Client: Which surface does this minibinder cover on its target, a TIGR03067 domain-containing protein from Aquisphaera?

Consultant: It lies across several strands, a short helix and nearby loops, where nonpolar and charged side chains mingle. All structures and effects on binding here are computed, not measured.

Client: The target is: MSTTVMLAISLAALGGDPPADDLKALQGTWEVVAMEREKETVPAEDFKGWTARYEGNKVTLMDGDRVHRRGIVTLDPSRTPRSINTWDRDGPYEDQTSPGIYEIQGDTLKLAFAKPGQERPTAFTTKTGPAVLVVTYKRAKK

The starting binder is: MIEELRRLLEEFERLDREVGEGRGYDELYEVAERVYRLWKEAAARGYEEELAALRKRYPVARRVAVLSVYAK

Here is the predicted structure of the unmutated complex.
Amino acid sequence: MSTTVMLAISLAALGGDPPADDLKALQGTWEVVAMEREKETVPAEDFKGWTARYEGNKVTLMDGDRVHRRGIVTLDPSRTPRSINTWDRDGPYEDQTSPGIYEIQGDTLKLAFAKPGQERPTAFTTKTGPAVLVVTYKRAKK
Amino acid sequence: MIEELRRLLEEFERLDREVGEGRGYDELYEVAERVYRLWKEAAARGYEEELAALRKRYPVARRVAVLSVYAK
């Protein structure tokens, strides 16, 4: 994935955002603390226990100890907002890629996704534009 | 409307028990979306007491809002 990017960043002259630190910052387990879908806030009792774990570029979404989805993420921090693609290994979107955007600020991760085949979101909202899901995570305690 | 919702919740509960690690979710997600839409319609029509009873009878209903996002 990142081979060309690693070589391209040999040189600060590339002018893009530094891509490598975001994937490193993403690593570990994140707990859902807010969710919006279809223009509505999801009540906290409905997402309690949902987590995402990132290991390299692999993501595993879990509801408690039950695996819900597994996938591969690709980040492009040179975009505004920074972009993420999630390719689903399994689940209802198996072998499809959902376009999204992300923001990592310390121990907070915010994501917005459209369904496969739709335009990438440009804002963290489901009230306008193509995003069908906006999720805010906090880094889980070990 | 409430009886249809009850039948869908029973199907959802069955599917939720049968789903394994990362597979078999397609039917679960489709039923979840049907529950989500009908639940919202019932709430809009003022069936709050009936919906509270269904949530108590089918605690798995809490999972519907999240899972239904992934229906195709």
């Amino acid at each position: 994935m990142s081979t060309t990017v690693m070589l391209a960043i040999s040189l600060a002259a590339l002018g893009g955002d530094p891509p490598a630190d975001d994937l490193k910052a993403l690593q570990g387990t994140w707990e859902v603390v807010a969710m919006e879908r279809e223009k509505e806030t999801v009540p906290a009792e409905d997402f309690k226990g949902w987590t995402a774990r990132y290991e390299g570029n692999k993501v595993t979404l879990m509801d408690g100890d039950r695996v819900h989805r597994r996938g591969i993420v690709t980040l492009d921090p040179s975009r505004t907002p920074r972009s993420i693609n999630t390719w689903d290994r399994d689940g209802p979107y198996e072998d499809q890629t959902s376009p999204g955007i992300y923001e990592i600020q310390g121990d907070t991760l915010k994501l917005a996704f459209a369904k496969p085949g739709q335009e990438r979101p440009t804002a963290f909202t489901t009230k306008t534009g193509p995003a069908v899901l906006v999720v805010t995570y906090k880094r889980a305690k070990k | 409307m409430i009886e249809e919702l009850r039948r869908l919740l029973e199907e959802f509960e069955r599917l939720d028990r049968e789903v394994g690690e990362g597979r078999g979710y397609d039917e679960l997600y489709e039923v979840a979306e049907r529950v989500y839409r009908l639940w919202k319609e019932a709430a809009a029509r003022g069936y709050e007491e009936e919906l509270a009873a269904l949530r108590k009878r089918y605690p798995v209903a809490r999972r519907v809002a999240v899972l239904s996002v992934y229906a195709k």

If V to R at position 66 goes into the binder, is the complex more or less stable?

Consultant: Much less stable, by prediction. This valine in helix 4 nestles against the target's M35, F47 and W50. With arginine no reliable binding arrangement emerges, probably because a long, charged side chain suits that greasy patch badly.

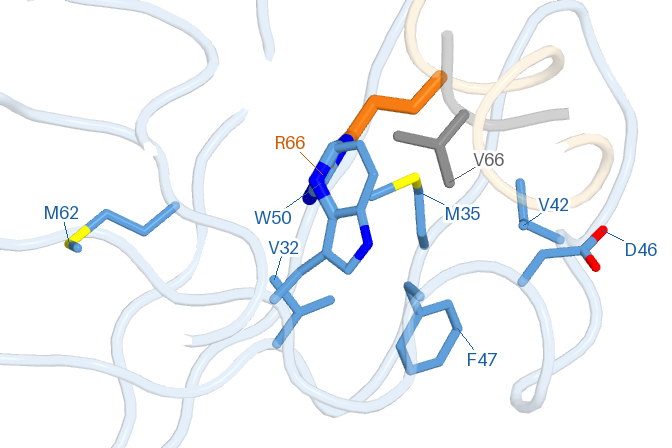
V to R at position 66 near the target's M35, F47 and W50, with the old side chain gray, the new one orange and target residues blue. Here and below, any dashes link polar atoms that lie close in one sampled model; the text counts only contacts that most of the models share.

Client: Might A to E at position 65 be expected to weaken binding?

Consultant: Yes, far poorer binding is expected. Binder A65 rests against the target's D46, and its backbone hydrogen-bonds to the target's R37. The variant cannot be placed with confidence. Glutamate would plausibly crowd this spot and repel D46.

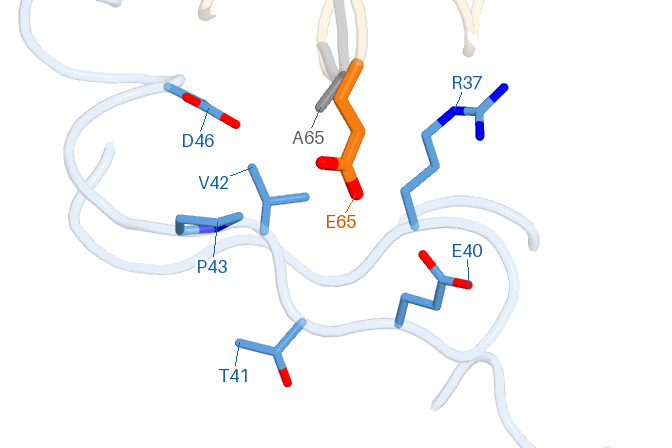
A to E at position 65, with the target's R37, V42 and D46.

Client: My colleague thinks Y to N at position 36 binds more poorly than the incumbent, our best design so far. Is that true?

Consultant: The prediction agrees with your colleague. The tyrosine, in helix 2, lies against the target's R37. Asparagine leaves the binder's placement uncertain, perhaps because it lacks a broad ring for the arginine to lean on.

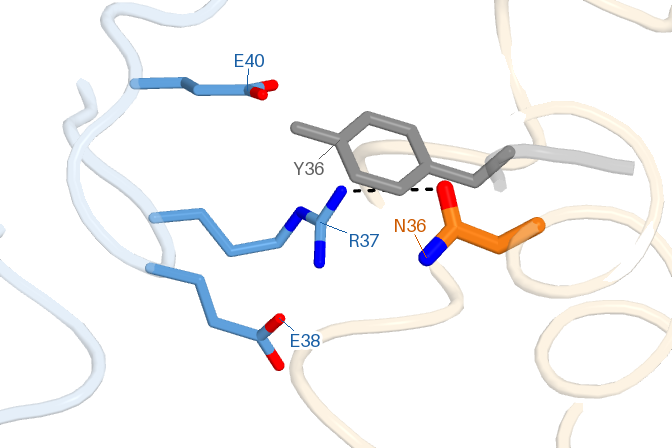
Y to N at position 36, with the target's R37, E38 and E40.

Client: What consequence does G to D at position 24 have?

Consultant: Predicted binding becomes stronger, and this variant is now the incumbent. Neither residue in this binder loop keeps a steady hold on the target, though binder Y70 gains contact with the target's W50. Aspartate may restrict a flexible loop, but the contacts offer no direct explanation.

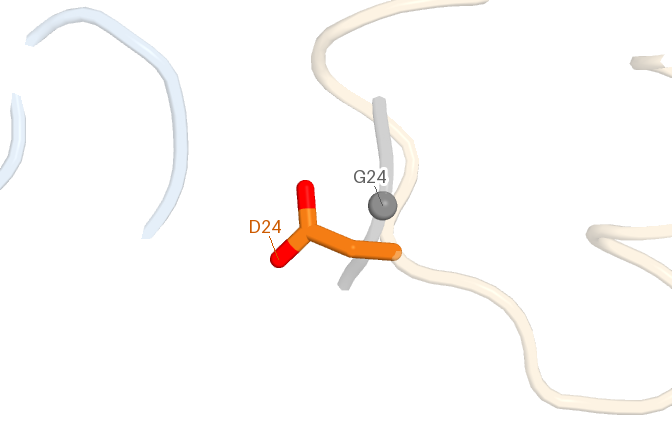
G to D at position 24, with no target residue near enough to draw.

Client: Is binding impaired by R to H at position 37?

Consultant: Yes, in the model, so arginine stays. The binder's R37, in helix 2, forms a salt bridge with the target's E38, despite lying near the target's own R37. Histidine only grazes both. The lost attraction seems to outweigh any relief from repulsion.

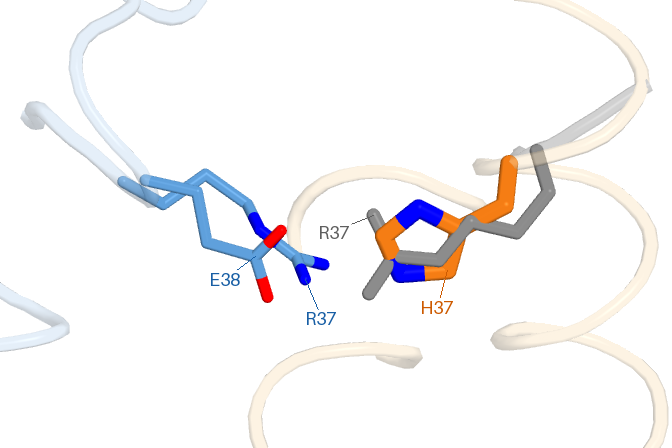
R to H at position 37, with the target's R37 and E38.

Client: If the next step is K to R at position 72, is the complex more or less stable?

Consultant: Less stable, the calculation says. The binder's terminal lysine lies along the target's P92 and Y93 and hydrogen-bonds to the P92 backbone. Arginine hardly reaches them, and binder A71 loses its backbone bond to Y93, though binder R63 gains a bond to the target's D46 backbone. The charge is unchanged, so shape probably matters here.

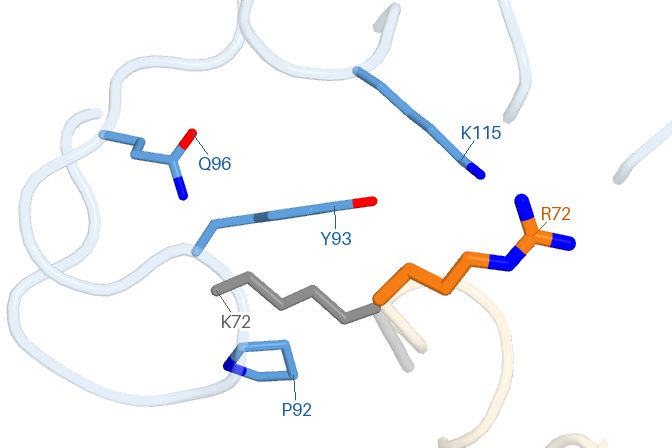
K to R at position 72, with the target's P92, Y93 and K115.

Client: Might Y to I at position 29 be expected to bind more poorly?

Consultant: No, it should bind better, and it becomes the incumbent. The helix 2 tyrosine hydrogen-bonds to the target's H68 and touches its R69 and P92, whereas isoleucine keeps only P92. The binder shifts, and its Y25 leaves the target's V67 and H68 for G91 and P92. Binder Y36 gains a hydrogen bond to the target's E40, while binder V66 loses touch with the target's F47. A smaller nonpolar side chain may allow better seating overall.

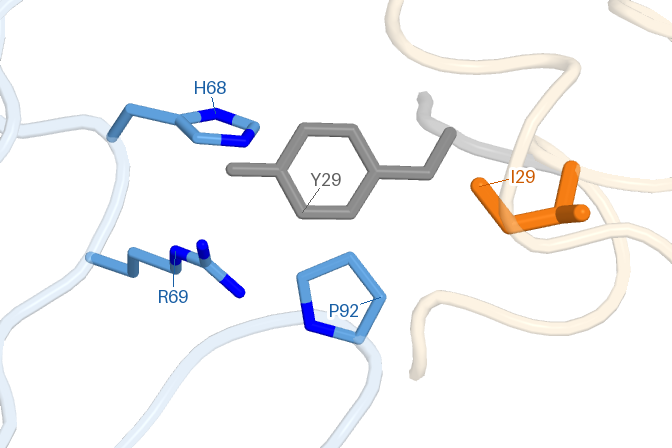
Y to I at position 29, with the target's H68, R69 and P92.

Client: Is my colleague correct that R to W at position 63 binds more poorly than the incumbent?

Consultant: Yes, the predicted loss is large. This helix 4 arginine makes a salt bridge with the target's D63. Tryptophan hydrogen-bonds to D63 and touches the target's W50 and H68, but cannot pair charges. Binder D16 and Y70 also lose hydrogen bonds to the target's R66 and H68, respectively, suggesting that the bulky ring disturbs its surroundings.

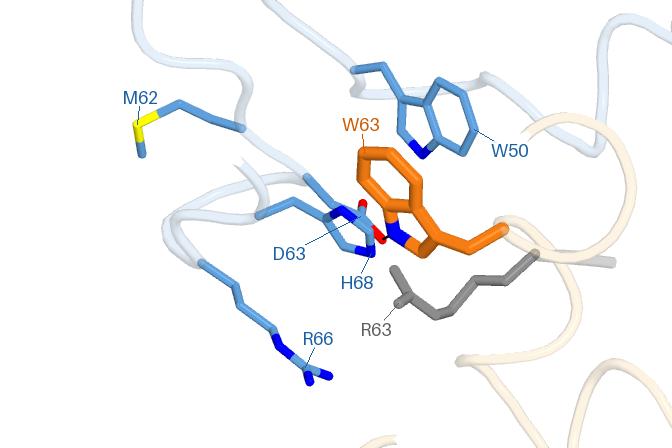
R to W at position 63, with the target's W50, D63, R66 and H68.

Client: What does L to A at position 67 do to binding?

Consultant: Computed binding becomes much weaker. In the incumbent this helix 4 leucine only brushes the target's H68, though in the starting design it meets the target's W50. Alanine gains a backbone hydrogen bond to H68, while binder Y70 loses its bond there. Leucine may support the local packing, but its sparse contacts hardly explain so large a drop.

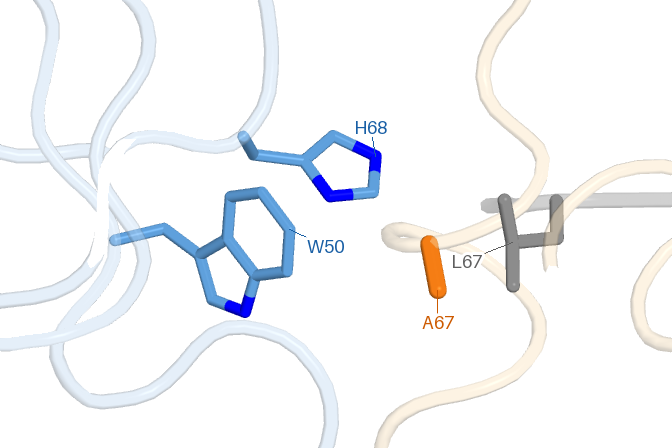
L to A at position 67, with the target's W50 and H68.

Client: Does D to W at position 16 impair binding?

Consultant: Yes, severely, as modelled. This helix 1 aspartate holds the target's R66 through a salt bridge and a backbone hydrogen bond. Tryptophan keeps the hydrogen bond and lies against R66, but that salt bridge goes, as does the one from binder R62 to the target's D63. New contacts elsewhere apparently cannot replace these charge pairs.

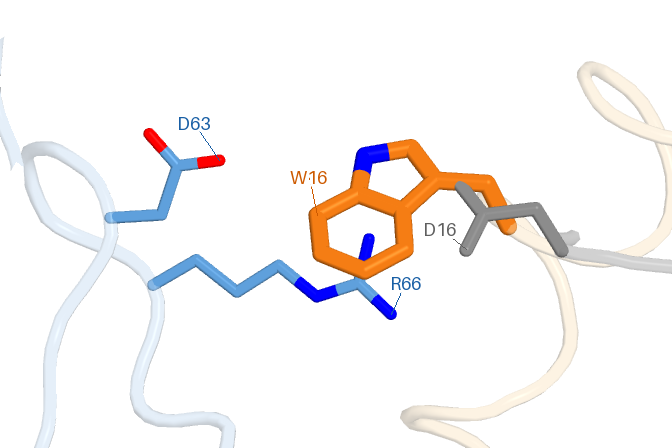
D to W at position 16, with the target's D63 and R66.

Client: With Y to S at position 70, is the complex more or less stable?

Consultant: It is predicted to be far less stable. The helix 4 tyrosine hydrogen-bonds to the target's H68 and fits among H68, P92 and Y93. Serine yields no trustworthy arrangement. It retains a hydroxyl, but presumably lacks the reach and surface of the ring.

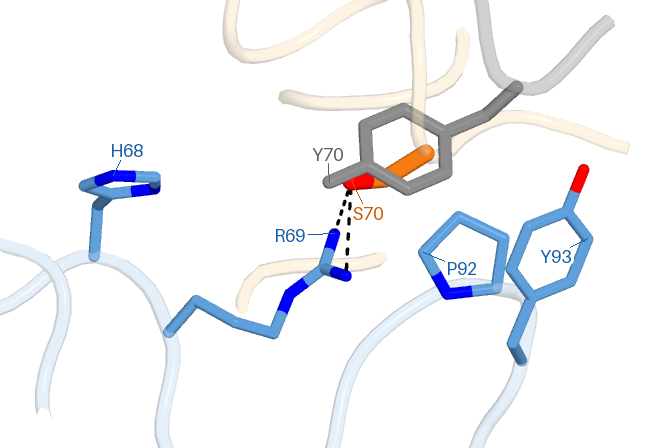
Y to S at position 70, with the target's H68, P92 and Y93.

Client: Should we expect poorer binding from R to E at position 62?

Consultant: Yes, much poorer binding is expected. This helix 4 arginine pairs with the target's D63 and hydrogen-bonds to the backbone of its K48. The model finds no convincing fit with glutamate, which likely turns attraction to D63 into repulsion.

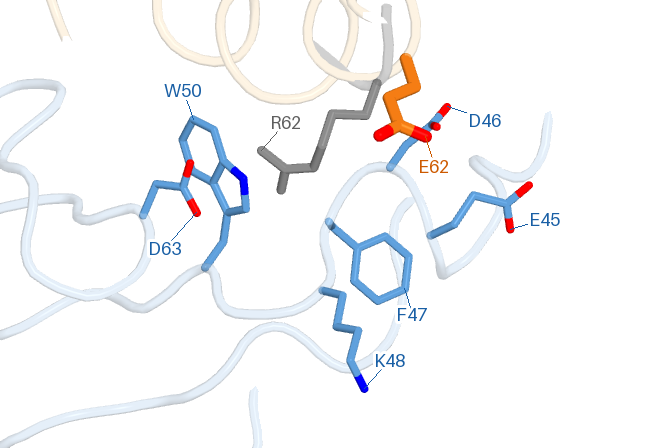
R to E at position 62, with the target's D46, K48 and D63.

Client: My colleague suspects that V to Y at position 66 weakens binding. What is your opinion?

Consultant: It does, greatly, according to the prediction. Tyrosine keeps valine's contacts with the target's M35 and W50, touches its H68 and hydrogen-bonds to its R69. Yet binder Y70 loses its hydrogen bond to H68. Taken with the arginine result, this suggests a site for something compact and nonpolar.

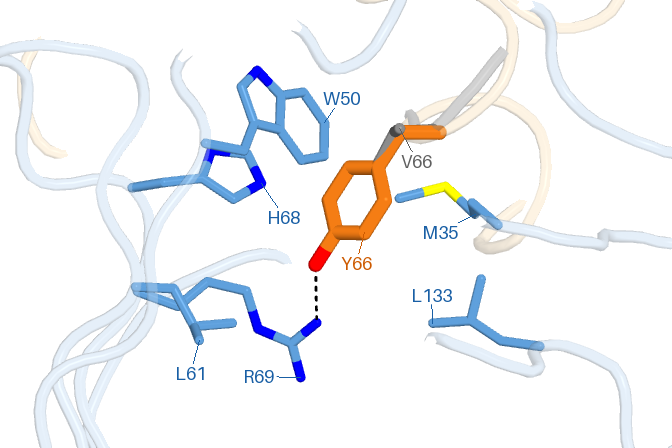
V to Y at position 66, with the target's M35, W50, H68 and R69.

Client: What follows from K to N at position 40?

Consultant: Modelled binding becomes weaker. The helix 2 lysine forms a salt bridge with the target's E40. Asparagine scarcely contacts it, probably being too short as well as uncharged.

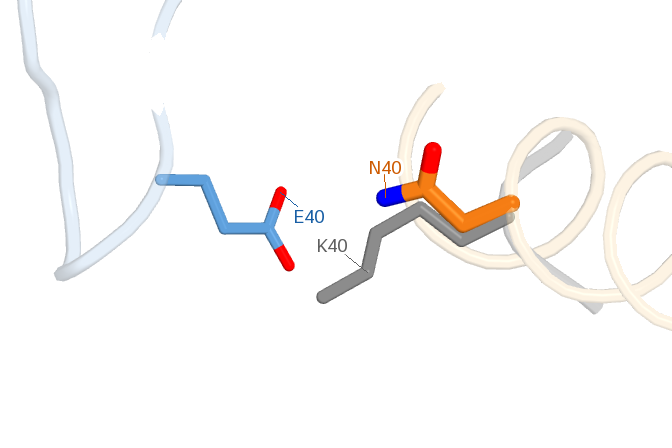
K to N at position 40, with the target's E40.

Client: Is binding impaired by Y to D at position 25?

Consultant: Not at all; predicted binding is enhanced, making this the incumbent. The loop tyrosine rests on the target's G91 and P92, whereas aspartate forms a salt bridge with its R69. Binder R37 pairs with the target's E38 again and binder V66 regains the target's F47, although binder Y36 loses its hydrogen bond to the target's E40. The new charge pair plausibly drives the gain.

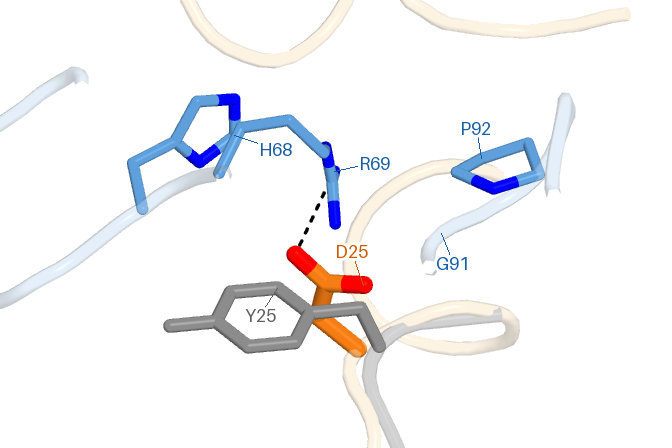
Y to D at position 25, with the old binder laid onto the new pose beside the target's R69, G91 and P92.

Client: If E to M at position 33 goes in, is the complex more or less stable?

Consultant: Far less stable, by computation, with no dependable placement of the binder. The helix 2 glutamate makes only glancing contact with the target's R37. Its charge may help offset nearby arginines, but the contacts leave the size of the loss unexplained.

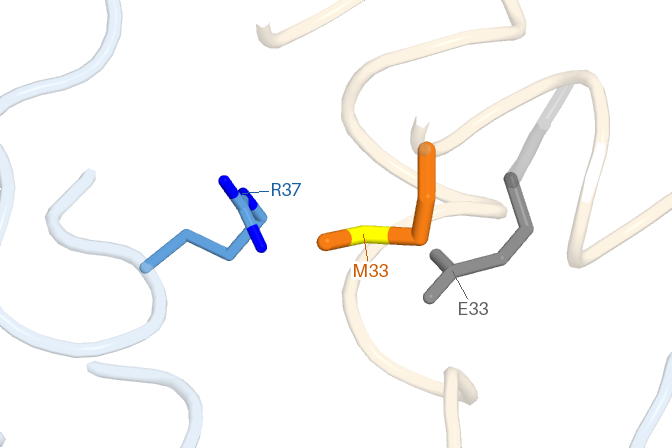
E to M at position 33, with the target's R37.

Client: Which design comes out best overall?

Consultant: The one with three substitutions: G to D at position 24, Y to I at position 29 and Y to D at position 25. It is predicted to bind far better than the starting design, with a confidently modelled interface.

Its sequence is: MIEELRRLLEEFERLDREVGEGRDDDELIEVAERVYRLWKEAAARGYEEELAALRKRYPVARRVAVLSVYAK

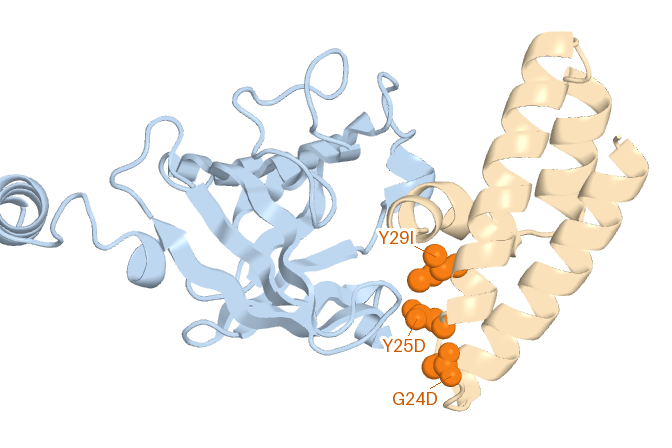
The whole final complex, with the target pale blue, the binder pale orange and the side chains that differ from the start as orange spheres.

Client: So what does this target want from a binder?

Consultant: The predictions favor a close-fitting helix 4: small A65 beside the target's D46, compact V66 against its M35, F47 and W50, L67 beside W50, and aromatic Y70 against H68. Around that they favor complementary charges. Binder D16 and D25 meet the target's R66 and R69, binder R62 and R63 meet its D63, and binder R37 and K40 meet its E38 and E40.

They also favor binder I29 and K72 at the target's P92, binder Y36 and E33 near its R37, and aspartate at binder position 24. They argue against enlarging positions 65 and 66, shrinking 36, 67 or 70, and removing or reversing paired charges, even when the replacement makes new contacts.